Mutating a helical minibinder against a DUF2271 protein

The target was a DUF2271 domain-containing protein from Gammaproteobacteria, and the sequence used may be just one domain of it.

Target sequence: MFRGEKVIKTWAFLVLTLIFTVQARGAEIELSINLAKQTGEYHNPYVAVWIEDDAGKSVRTLVLWREGAKWLKDIRTWWRKVGRRAPELVDSVTSATRPAGDYRLNFSANDDNGEPLAQGNYTLKFEVVRENGGRAIIKQKFRLNGQAQSYDLQGTLETNPTKFSIKE

Starting binder, a 76-residue minibinder: LEEEIKRLIEILKFLKKINNELLEIMKKVMEMGDGPRERRIVSMLQKAMHEIDQARLAIGGIAVQLIEIKEALERQ

This is the structural model for those sequences.
């Protein structure tokens, strides 16, 4: 008796359809995450990436690669508050951690409500934490002004140099 | 609203299981080699997992909104 193949093929078709869907207009964000190879005892790092406005308010969550809700209390006010009230929900939105390597991700430049981010100044925050290992945070100010922008993110002990860019 | 919130959480758990399966497939392909064919497949899997992660964050946001509504009604 075989199981799972029929379900996997059905979901693979759905996933491919999602990839080819024409998306909303507006600026696009491209982020390369390069998790450095480490020596010794290695655990895949927890990764959080989010955008704050110029008042320091988080307006967009981009990446949550981690197990459980415990680390979410450190990254966003509304995710932090929900984690205290509905921890099962928060655990279900987090994604598995990833091995060392390069990950190229794209996002629409929308807030957490799906509305386009207004033009203005923002900060990208990129936090990487390994259990029994290092912690790194990258903070990159950027501007949404209708023009393409590109930023080189310096390496840390946990990450190799990466690139963050805004496309019109 | 409580039943709708529970249904969204079940949907999120299911999507998380799918992404975990995609991750295991990706790891297997990475173990096979690092040639152009393996890199292409890994890239396709990363993109698929990313889209699912973005959908899960959006669905999580919906659940948060419903929780806020339910709690506001309970305070009245």
């Amino acid at each position: 008796m075989f199981r799972g193949e029929k379900v996997i093929k059905t979901w693979a078709f759905l996933v491919l359809t999602l990839i080819f869907t024409v998306q909303a207009r507006g600026a696009e964000i491209e982020l390369s995450i390069n998790l450095a190879k480490q020596t010794g005892e290695y655990h895949n790092p927890y990764v959080a990436v989010w955008i704050e406005d110029d008042a320091g308010k988080s307006v967009r969550t981009l990446v949550l690669w981690r197990e459980g809700a415990k680390w979410l209390k450190d990254i966003r006010t509304w995710w932090r508050k929900v984690g205290r009230r509905a921890p099962e929900l928060v655990d279900s939105v987090t994604s598995a951690t990833r091995p060392a390597g390069d990950y190229r991700l794209n996002f629409s430049a929308n807030d957490d409500n799906g509305e386009p981010l207004a033009q203005g100044n923002y900060t990208l925050k990129f936090e990487v934490v390994r259990e029994n290992g290092g912690r790194a945070i990258i903070k990159q100010k950027f501007r949404l002004n209708g023009q393409a922008q590109s930023y080189d993110l310096q390496g840390t002990l946990e990450t190799n140099p990466t690139k963050f860019s805004i496309k019109e | 609203l409580e039943e709708e919130i529970k249904r969204l959480i079940e949907i999120l758990k299911f999507l998380k299981k799918i992404n975990n399966e995609l991750l295991e497939i990706m790891k297997k392909v990475m173990e096979m080699g690092d040639g152009p064919r393996e890199r292409r497949i890994v890239s396709m899997l990363q993109k698929a997992m990313h889209e699912i992660d973005q959908a899960r964050l959006a669905i999580g946001g919906i659940a948060v909104q419903l929780i806020e509504i339910k709690e506001a009604l309970e305070r009245q």

The site had three parts: a helical stretch of the target from W78 to V93, the loop that follows it through P99, and strands carrying R60 to L62 and D102 to F107. The binder's first helix lay along target E88 to T94 and reached P99, while its second ran from the strands across to the helical stretch.

All the structures and outcomes here came from a structural model, so they are plausible predictions that have not been checked by experiment. Each mutant was built on the current lead, meaning the best design up to that point, and compared with it.

Mutant 1 was H50N/Q65R, both in the binder's second helix. H50 had rested against target L105, N106 and F107 and hydrogen-bonded to the N106 backbone, while Q65 only grazed target N113. Think of this pair as a predicted upgrade to binding, and it became the current lead. N50 kept the backbone bond and the L105 contact with a smaller side chain, and R65 formed a hydrogen bond to N113. Arginine's longer reach probably helped it get to that loop, though either mutation could have supplied the gain.

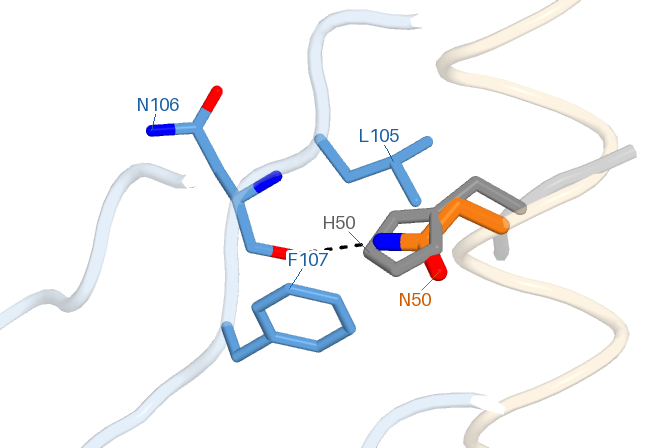
H50N beside target L105, N106 and F107, with the old side chain in gray, the new one in orange and the target's residues in blue. Throughout, dashed lines are the polar contacts of just the one model drawn; some don't hold up in repeat predictions, and the text doesn't count them.

Mutant 2 was R56A/I67F, also in the second helix. R56 had hydrogen-bonded to the backbone of target S92 and T94 and leaned on V93, while I67 just brushed target V82, A86 and L89. Of the two designs, the better predicted binder was the current lead. A56 had no stable contact, F67 settled against target R85, and binder L57 lost its contact with target T61. Arginine is good at donating hydrogen bonds to exposed backbone carbonyls, so removing it was the likeliest cost, although the phenylalanine was never tested separately.

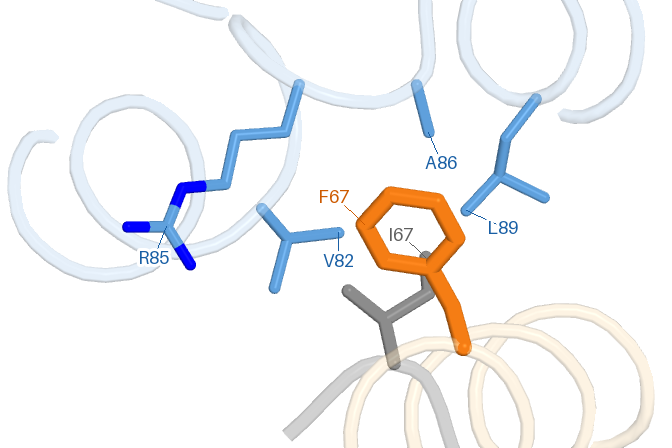
I67F among target V82, R85, A86 and L89.

Mutant 3 was N20S, at a first-helix position that had only skimmed target A96. The verdict was no predicted gain and no predicted loss, so the current lead stayed. S20 made no lasting contact with the target. Trading one small polar residue for another at the fringe of the interface presumably left little to win or lose.

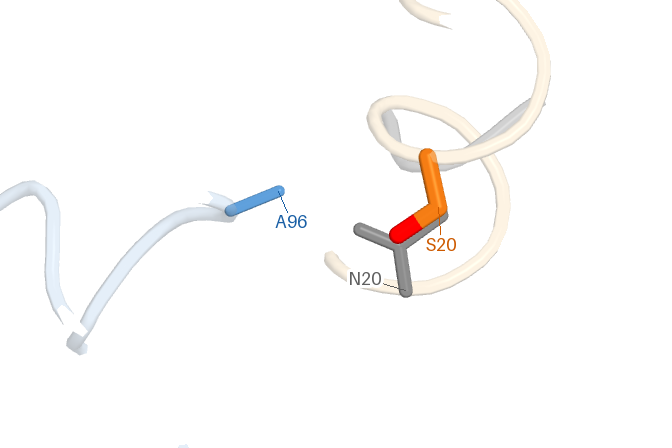
N20S near target A96.

Mutant 4 was K16Y/K27Q, both in the first helix. K16 had formed a salt bridge with target D91 and hydrogen bonds to the D91 and T94 backbone and the T94 side chain. K27 had been in faint contact with target P99. Think of this pair as a large downgrade to predicted binding. Y16 lay against target T94 and S95 with none of those polar bonds, and binder L12 came away from target V93. Since Q27 brushed P99 much as lysine had, suspicion fell on position 16, where an uncharged ring seemed a poor substitute for an amine surrounded by oxygens.

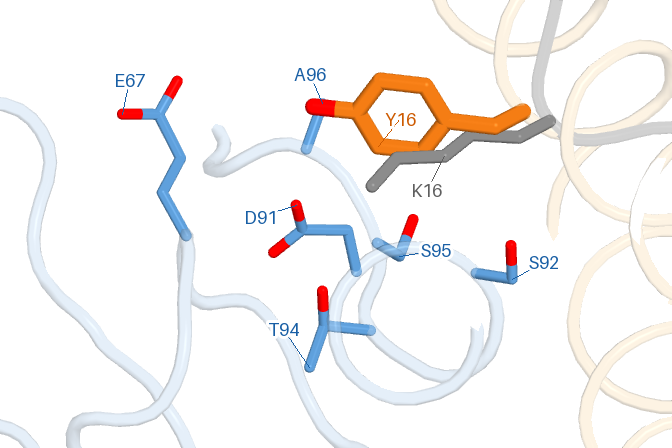
K16Y with target D91, S92, T94 and S95.

Mutant 5 was A58R/G61F, in the second helix. A58 had made no consistent contact, and G61 had hardly reached target W78. Between the current lead and this mutant, the model favored the mutant, which took over as the lead. F61 nestled against target T61, W78, W79 and D112, while R58 only grazed target N110, D112 and G114. The likely explanation was that a phenyl ring filled space beside the tryptophans that glycine had left empty. Replacing a glycine may also have steadied the helix, and a contribution from R58 could not be excluded.

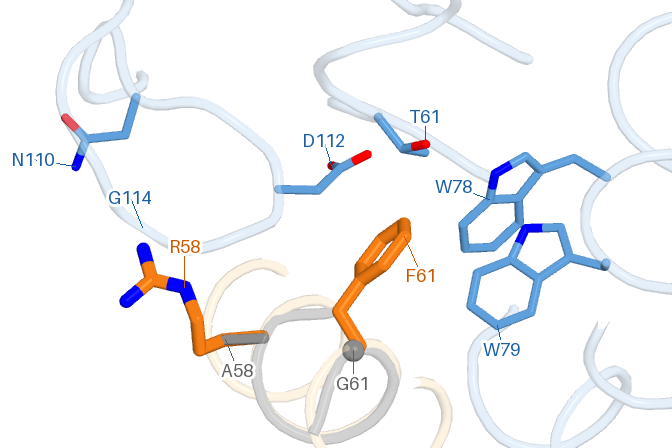
G61F and A58R with target T61, W78, W79, N110, D112 and G114.

Mutant 6 was L12I/D53W. L12, in the first helix, had sat against target S92 and V93. D53, in the second, had hydrogen-bonded to target S95 and formed a salt bridge with R98. This one was a drop, predicted to bind far worse. I12 kept only the S92 contact, while W53 lay on target L62 and V63 and bonded to the V93 backbone. Binder Q46 lost its bond to the target D102 backbone, and binder L57 and F61 both left target T61. The bulky indole probably displaced the helix as well as removing the charge pair.

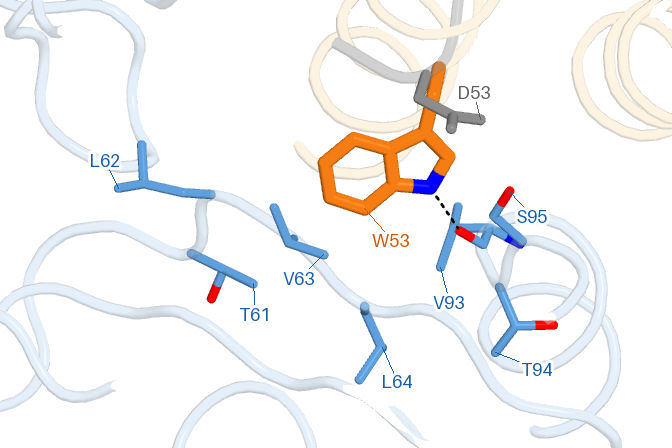
D53W among target L62, V63, V93 and S95.

Mutant 7 was L57Y, at a second-helix position that had rested on target T61. Think of it as a modelled downgrade to binding. Y57 reached target L62, V63, L64 and V93 and hydrogen-bonded to the L64 backbone, but neither it nor binder F61 touched target T61 any longer. A longer list of contacts did not mean a better fit. Tyrosine may have been too large to sit where leucine had without shifting its neighbors.

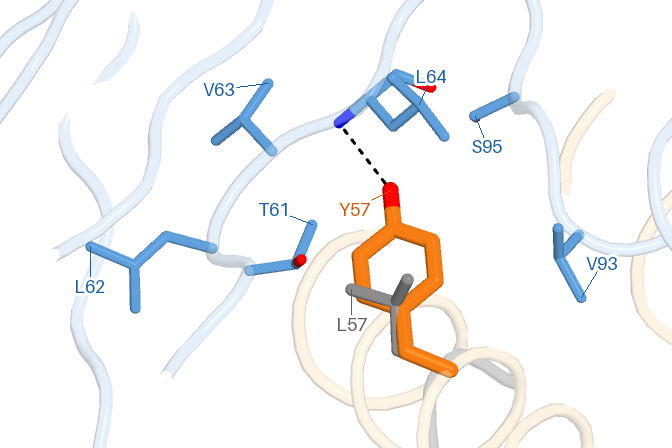
L57Y with target T61, L62, V63, L64 and V93.

Mutant 8 was N50V/G60M, both in the second helix. N50 had touched target L105 and bonded to the N106 backbone, while G60 lay just within reach of target W79, L89 and V93. Of the two designs, the current lead was the better predicted binder by a wide margin. V50 kept the L105 contact, but its side chain could not hydrogen-bond. M60 pressed against L89 and V93, which looked chemically reasonable. The missing bond, crowding where glycine had left room, or both could have been responsible.

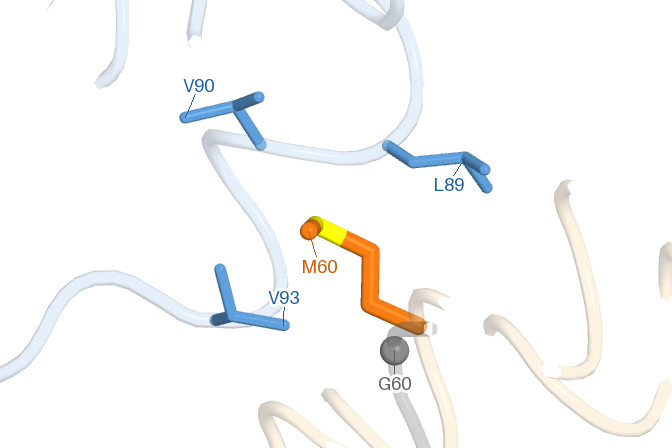
G60M next to target L89, V90 and V93.

Mutant 9 was E71V, toward the end of the second helix. E71 had lain along target R85 and formed a salt bridge with it. This was another drop, with weaker binding expected. V71 had no stable contact with the target. As a lone mutation it gave fairly direct evidence that the R85 pairing mattered, since valine has neither the charge nor the length to maintain it.

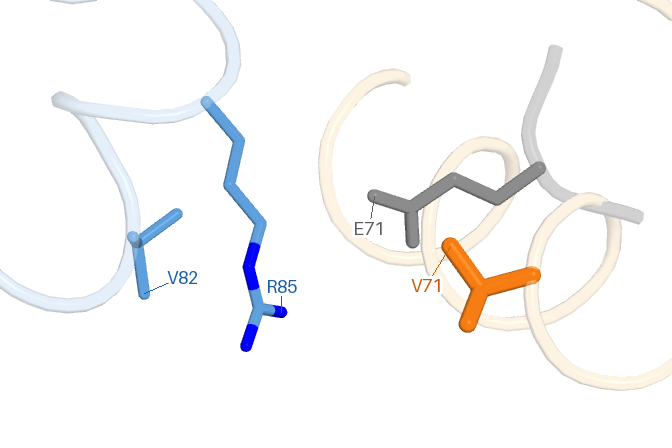
E71V near target V82 and R85.

Mutant 10 was K13E/N50P. K13, in the first helix, had rested on target E88 and formed a salt bridge with it, and N50 had its L105 contact and N106 backbone bond on the target's strand. Think of this pair as a severe downgrade to predicted binding. E13 hydrogen-bonded to target S92 instead, and P50 kept only the L105 contact. Binder D53 gained a bond to target W65, but binder K16 lost its bond to the target T94 side chain, binder Q54 left target F107, and binder R58 ended up near the like-charged target R60. Both mutations were plausible culprits, since one reversed a paired charge and the other put proline inside a helix.

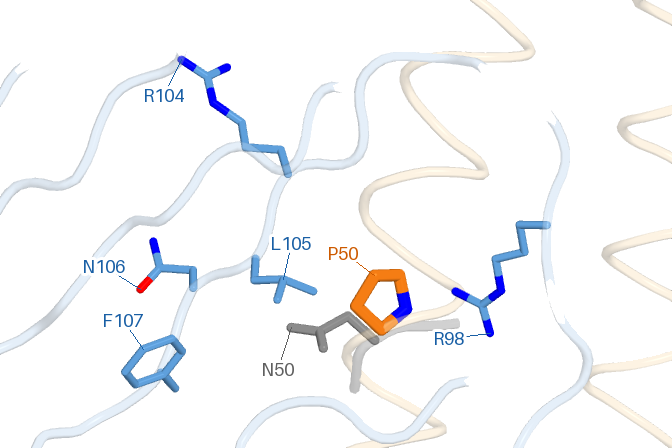
N50P with target R98, L105, N106 and F107.

Mutant 11 was L57V/E71V, changing the leucine on target T61 and the glutamate paired with target R85. Of the two designs, the far better predicted binder was the current lead. The model could not place the mutant on the target with confidence, so there were no new contacts to read. E71V alone had cost less, which implicated L57V as well. Valine is shorter than leucine and less comfortable in a helix, and either property could have mattered.

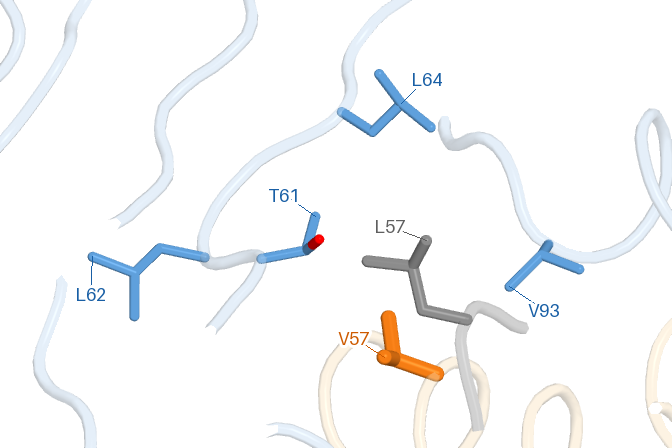
L57V with target T61, L62, L64 and V93.

Mutant 12 was L57P/E71V, at the same positions facing target T61 and R85. It was a drop, predicted to bind much worse. Again no reliable bound arrangement emerged. Proline lacks the backbone NH that a helix needs, so it may have distorted the second helix in the middle of the interface, on top of removing leucine's contact.

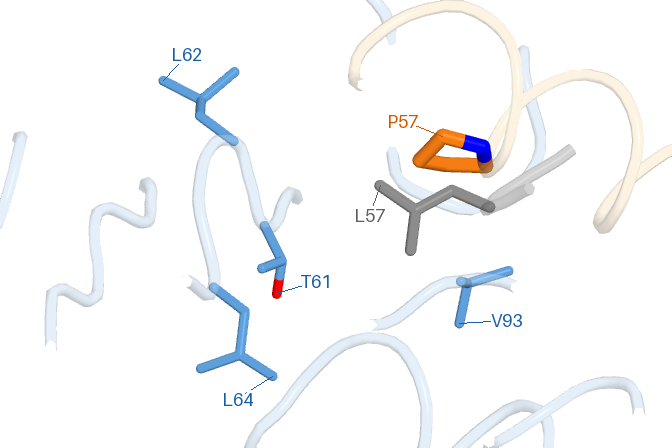
L57P with target T61, L62, L64 and V93.

Mutant 13 was A63H/E68K, both in the second helix. A63 had been tucked against target L89, and E68 had only brushed target V82. Think of this pair as a large computed downgrade to binding. Neither new side chain held a contact. Binder V64 picked up target L89 and binder I67 picked up target E88, while binder I9 lost both of those and binder F61 lost target W78. That reshuffling suggested that histidine was too big for alanine's spot. The lysine may also have been unwelcome near target R85, which E68 had paired with in the starting design.

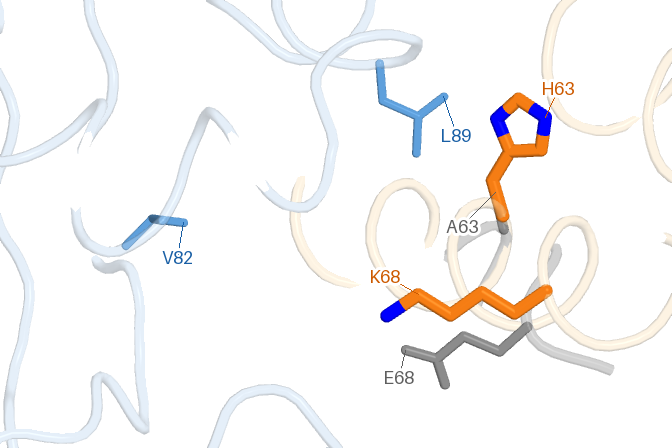
A63H and E68K with target V82 and L89.

Mutant 14 was N50Q/Q54M, a turn apart in the second helix. N50 had met target L105 and the N106 backbone, while Q54 had hydrogen-bonded to target R60 and the L62 backbone and rested on F107. Between this mutant and the current lead, the prediction favored the lead. Q50 preserved the backbone bond and lay against L105 and N106, whereas M54 kept only the F107 contact. Binder R58 also sat close to the positive target R60, and binder K16 lost its bond to the target T94 side chain. Methionine's inability to replace the amide's hydrogen bonds was the more likely problem.

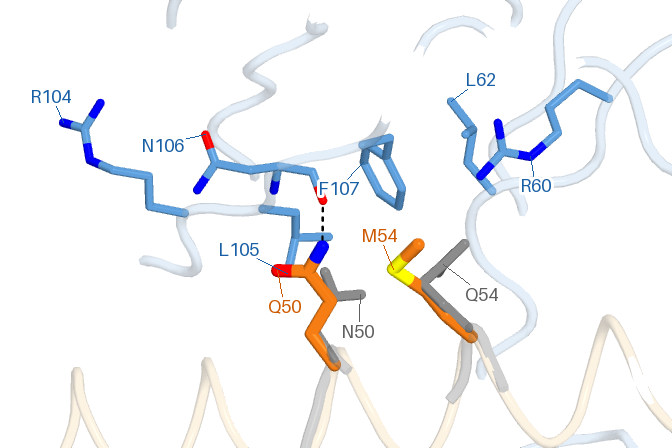
N50Q and Q54M with target R60, L62, L105, N106 and F107.

Mutant 15 was K16R/E71Q. K16 had bonded to the target D91 backbone and to T94, and E71 had paired with target R85. This was a drop, with poorer binding predicted. R16 kept the D91 bond but not the one to T94, and Q71 made no stable contact. Binder I9 and A63 also came off target L89, and binder F61 came off target T61. Glutamine is about the size of glutamate, so its failure to hold R85 suggested that the charge mattered, though R16 may have shared the blame.

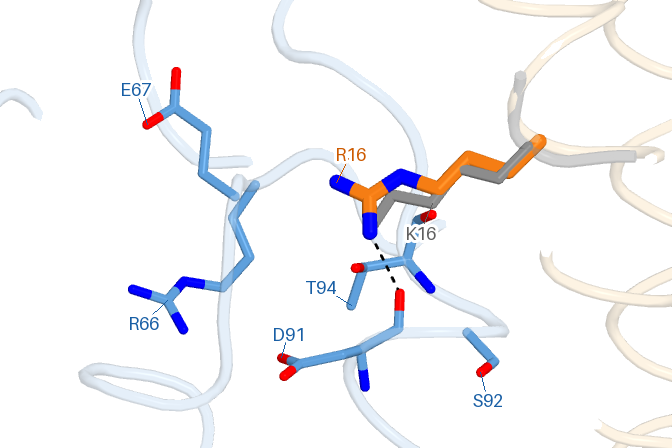
K16R with target D91, S92 and T94.

Mutant 16 was D53E/F61N, both in the second helix. D53 had bonded to target S95 and paired with R98, and F61 had sat against target T61, W78, W79 and D112. Think of this pair as a predicted downgrade to binding. E53 kept the salt bridge and touched S95, but its hydrogen bond went to target W65. N61 touched W78 and D112 and bonded to the D112 backbone, giving up T61 and W79. Binder K16 gained contact with target S92 and binder R56 a bond to target S95, while binder E71 stopped lying along target R85. A small amide probably covered the tryptophans less well than a ring, although the longer acid could also have hurt.

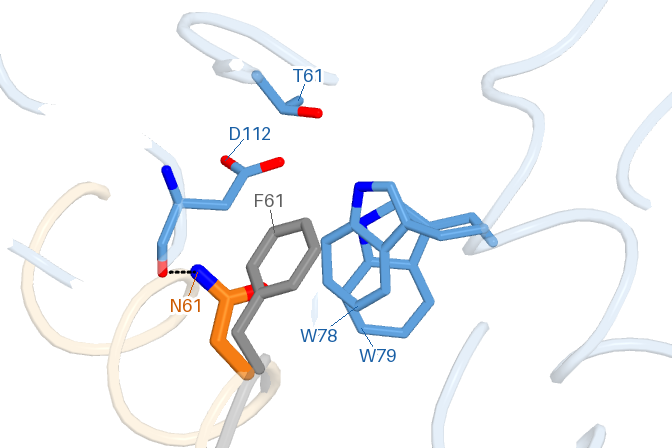
F61N with target T61, W78, W79 and D112.

Mutant 17 was Q46I, in the second helix. Q46 had hydrogen-bonded to the target D102 backbone and rested on Y103. Of the two designs, the better predicted binder was the mutant, which became the current lead. I46 kept the Y103 contact without the hydrogen bond, and binder F61 lost target T61. The contacts alone did not explain the gain. A nonpolar side chain may simply have suited the tyrosine ring better, with the lost bond worth little because water could supply it instead.

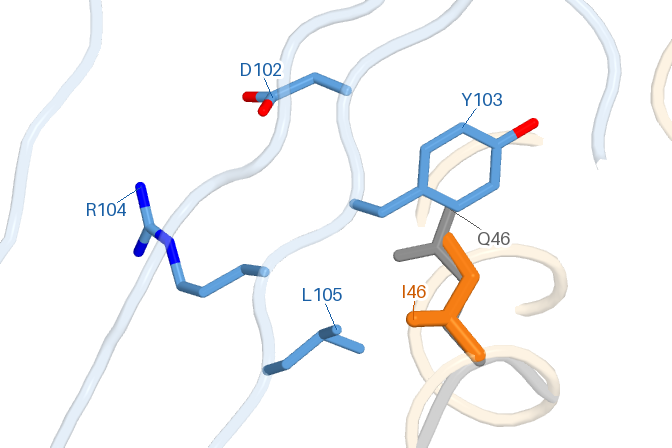
Q46I beside target D102, Y103, R104 and L105.

That left Q46I/H50N/A58R/G61F/Q65R as the best design overall. It was predicted to bind far better than the starting binder, and the model was confident about its interface.

Final sequence: LEEEIKRLIEILKFLKKINNELLEIMKKVMEMGDGPRERRIVSMLIKAMNEIDQARLRIGFIAVRLIEIKEALERQ

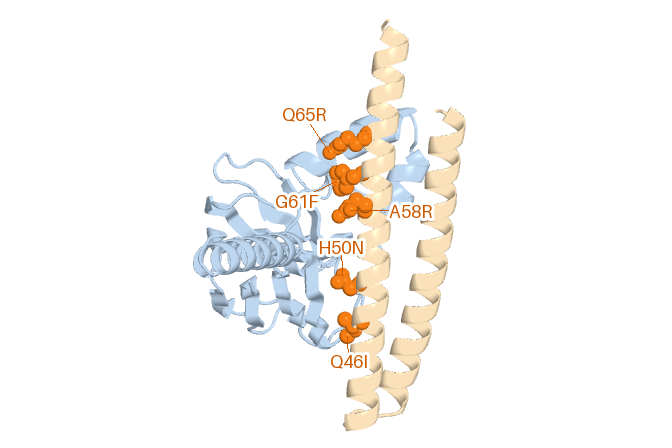
The whole final complex, with the target in pale blue, the binder in pale orange and the side chains that differ from the start as orange spheres.

So what did this target want from a binder? The predictions favored nonpolar side chains against its aromatic residues, with isoleucine at binder position 46 on target Y103 and phenylalanine at 61 on target W78 and W79. Size seemed to matter nearby. Leucine at 57, on target T61, fared better than the larger and smaller replacements tried, and the favored designs kept glycine at 60 and alanine at 63, near target L89.

Among polar contacts, the predictions favored acids at binder 53 and 71 for target R98 and R85, and lysine at 13 for target E88. They also favored hydrogen-bonding side chains facing the target's exposed backbone: binder K16 at D91 and T94, N50 at N106, Q54 at L62 (and the R60 side chain), and R56 at S92 and T94. Binder R65 added a bond to target N113. Most of these were tested in pairs, so the clearest evidence was for positions 46, 57 and 71, with position 20 apparently tolerant of serine.

The predictions argued against proline in the second helix, bulky rings at binder 16, 53, 57 or 63, and removing or reversing a paired charge. Extra contacts were no guarantee of improvement when they came at the expense of existing ones.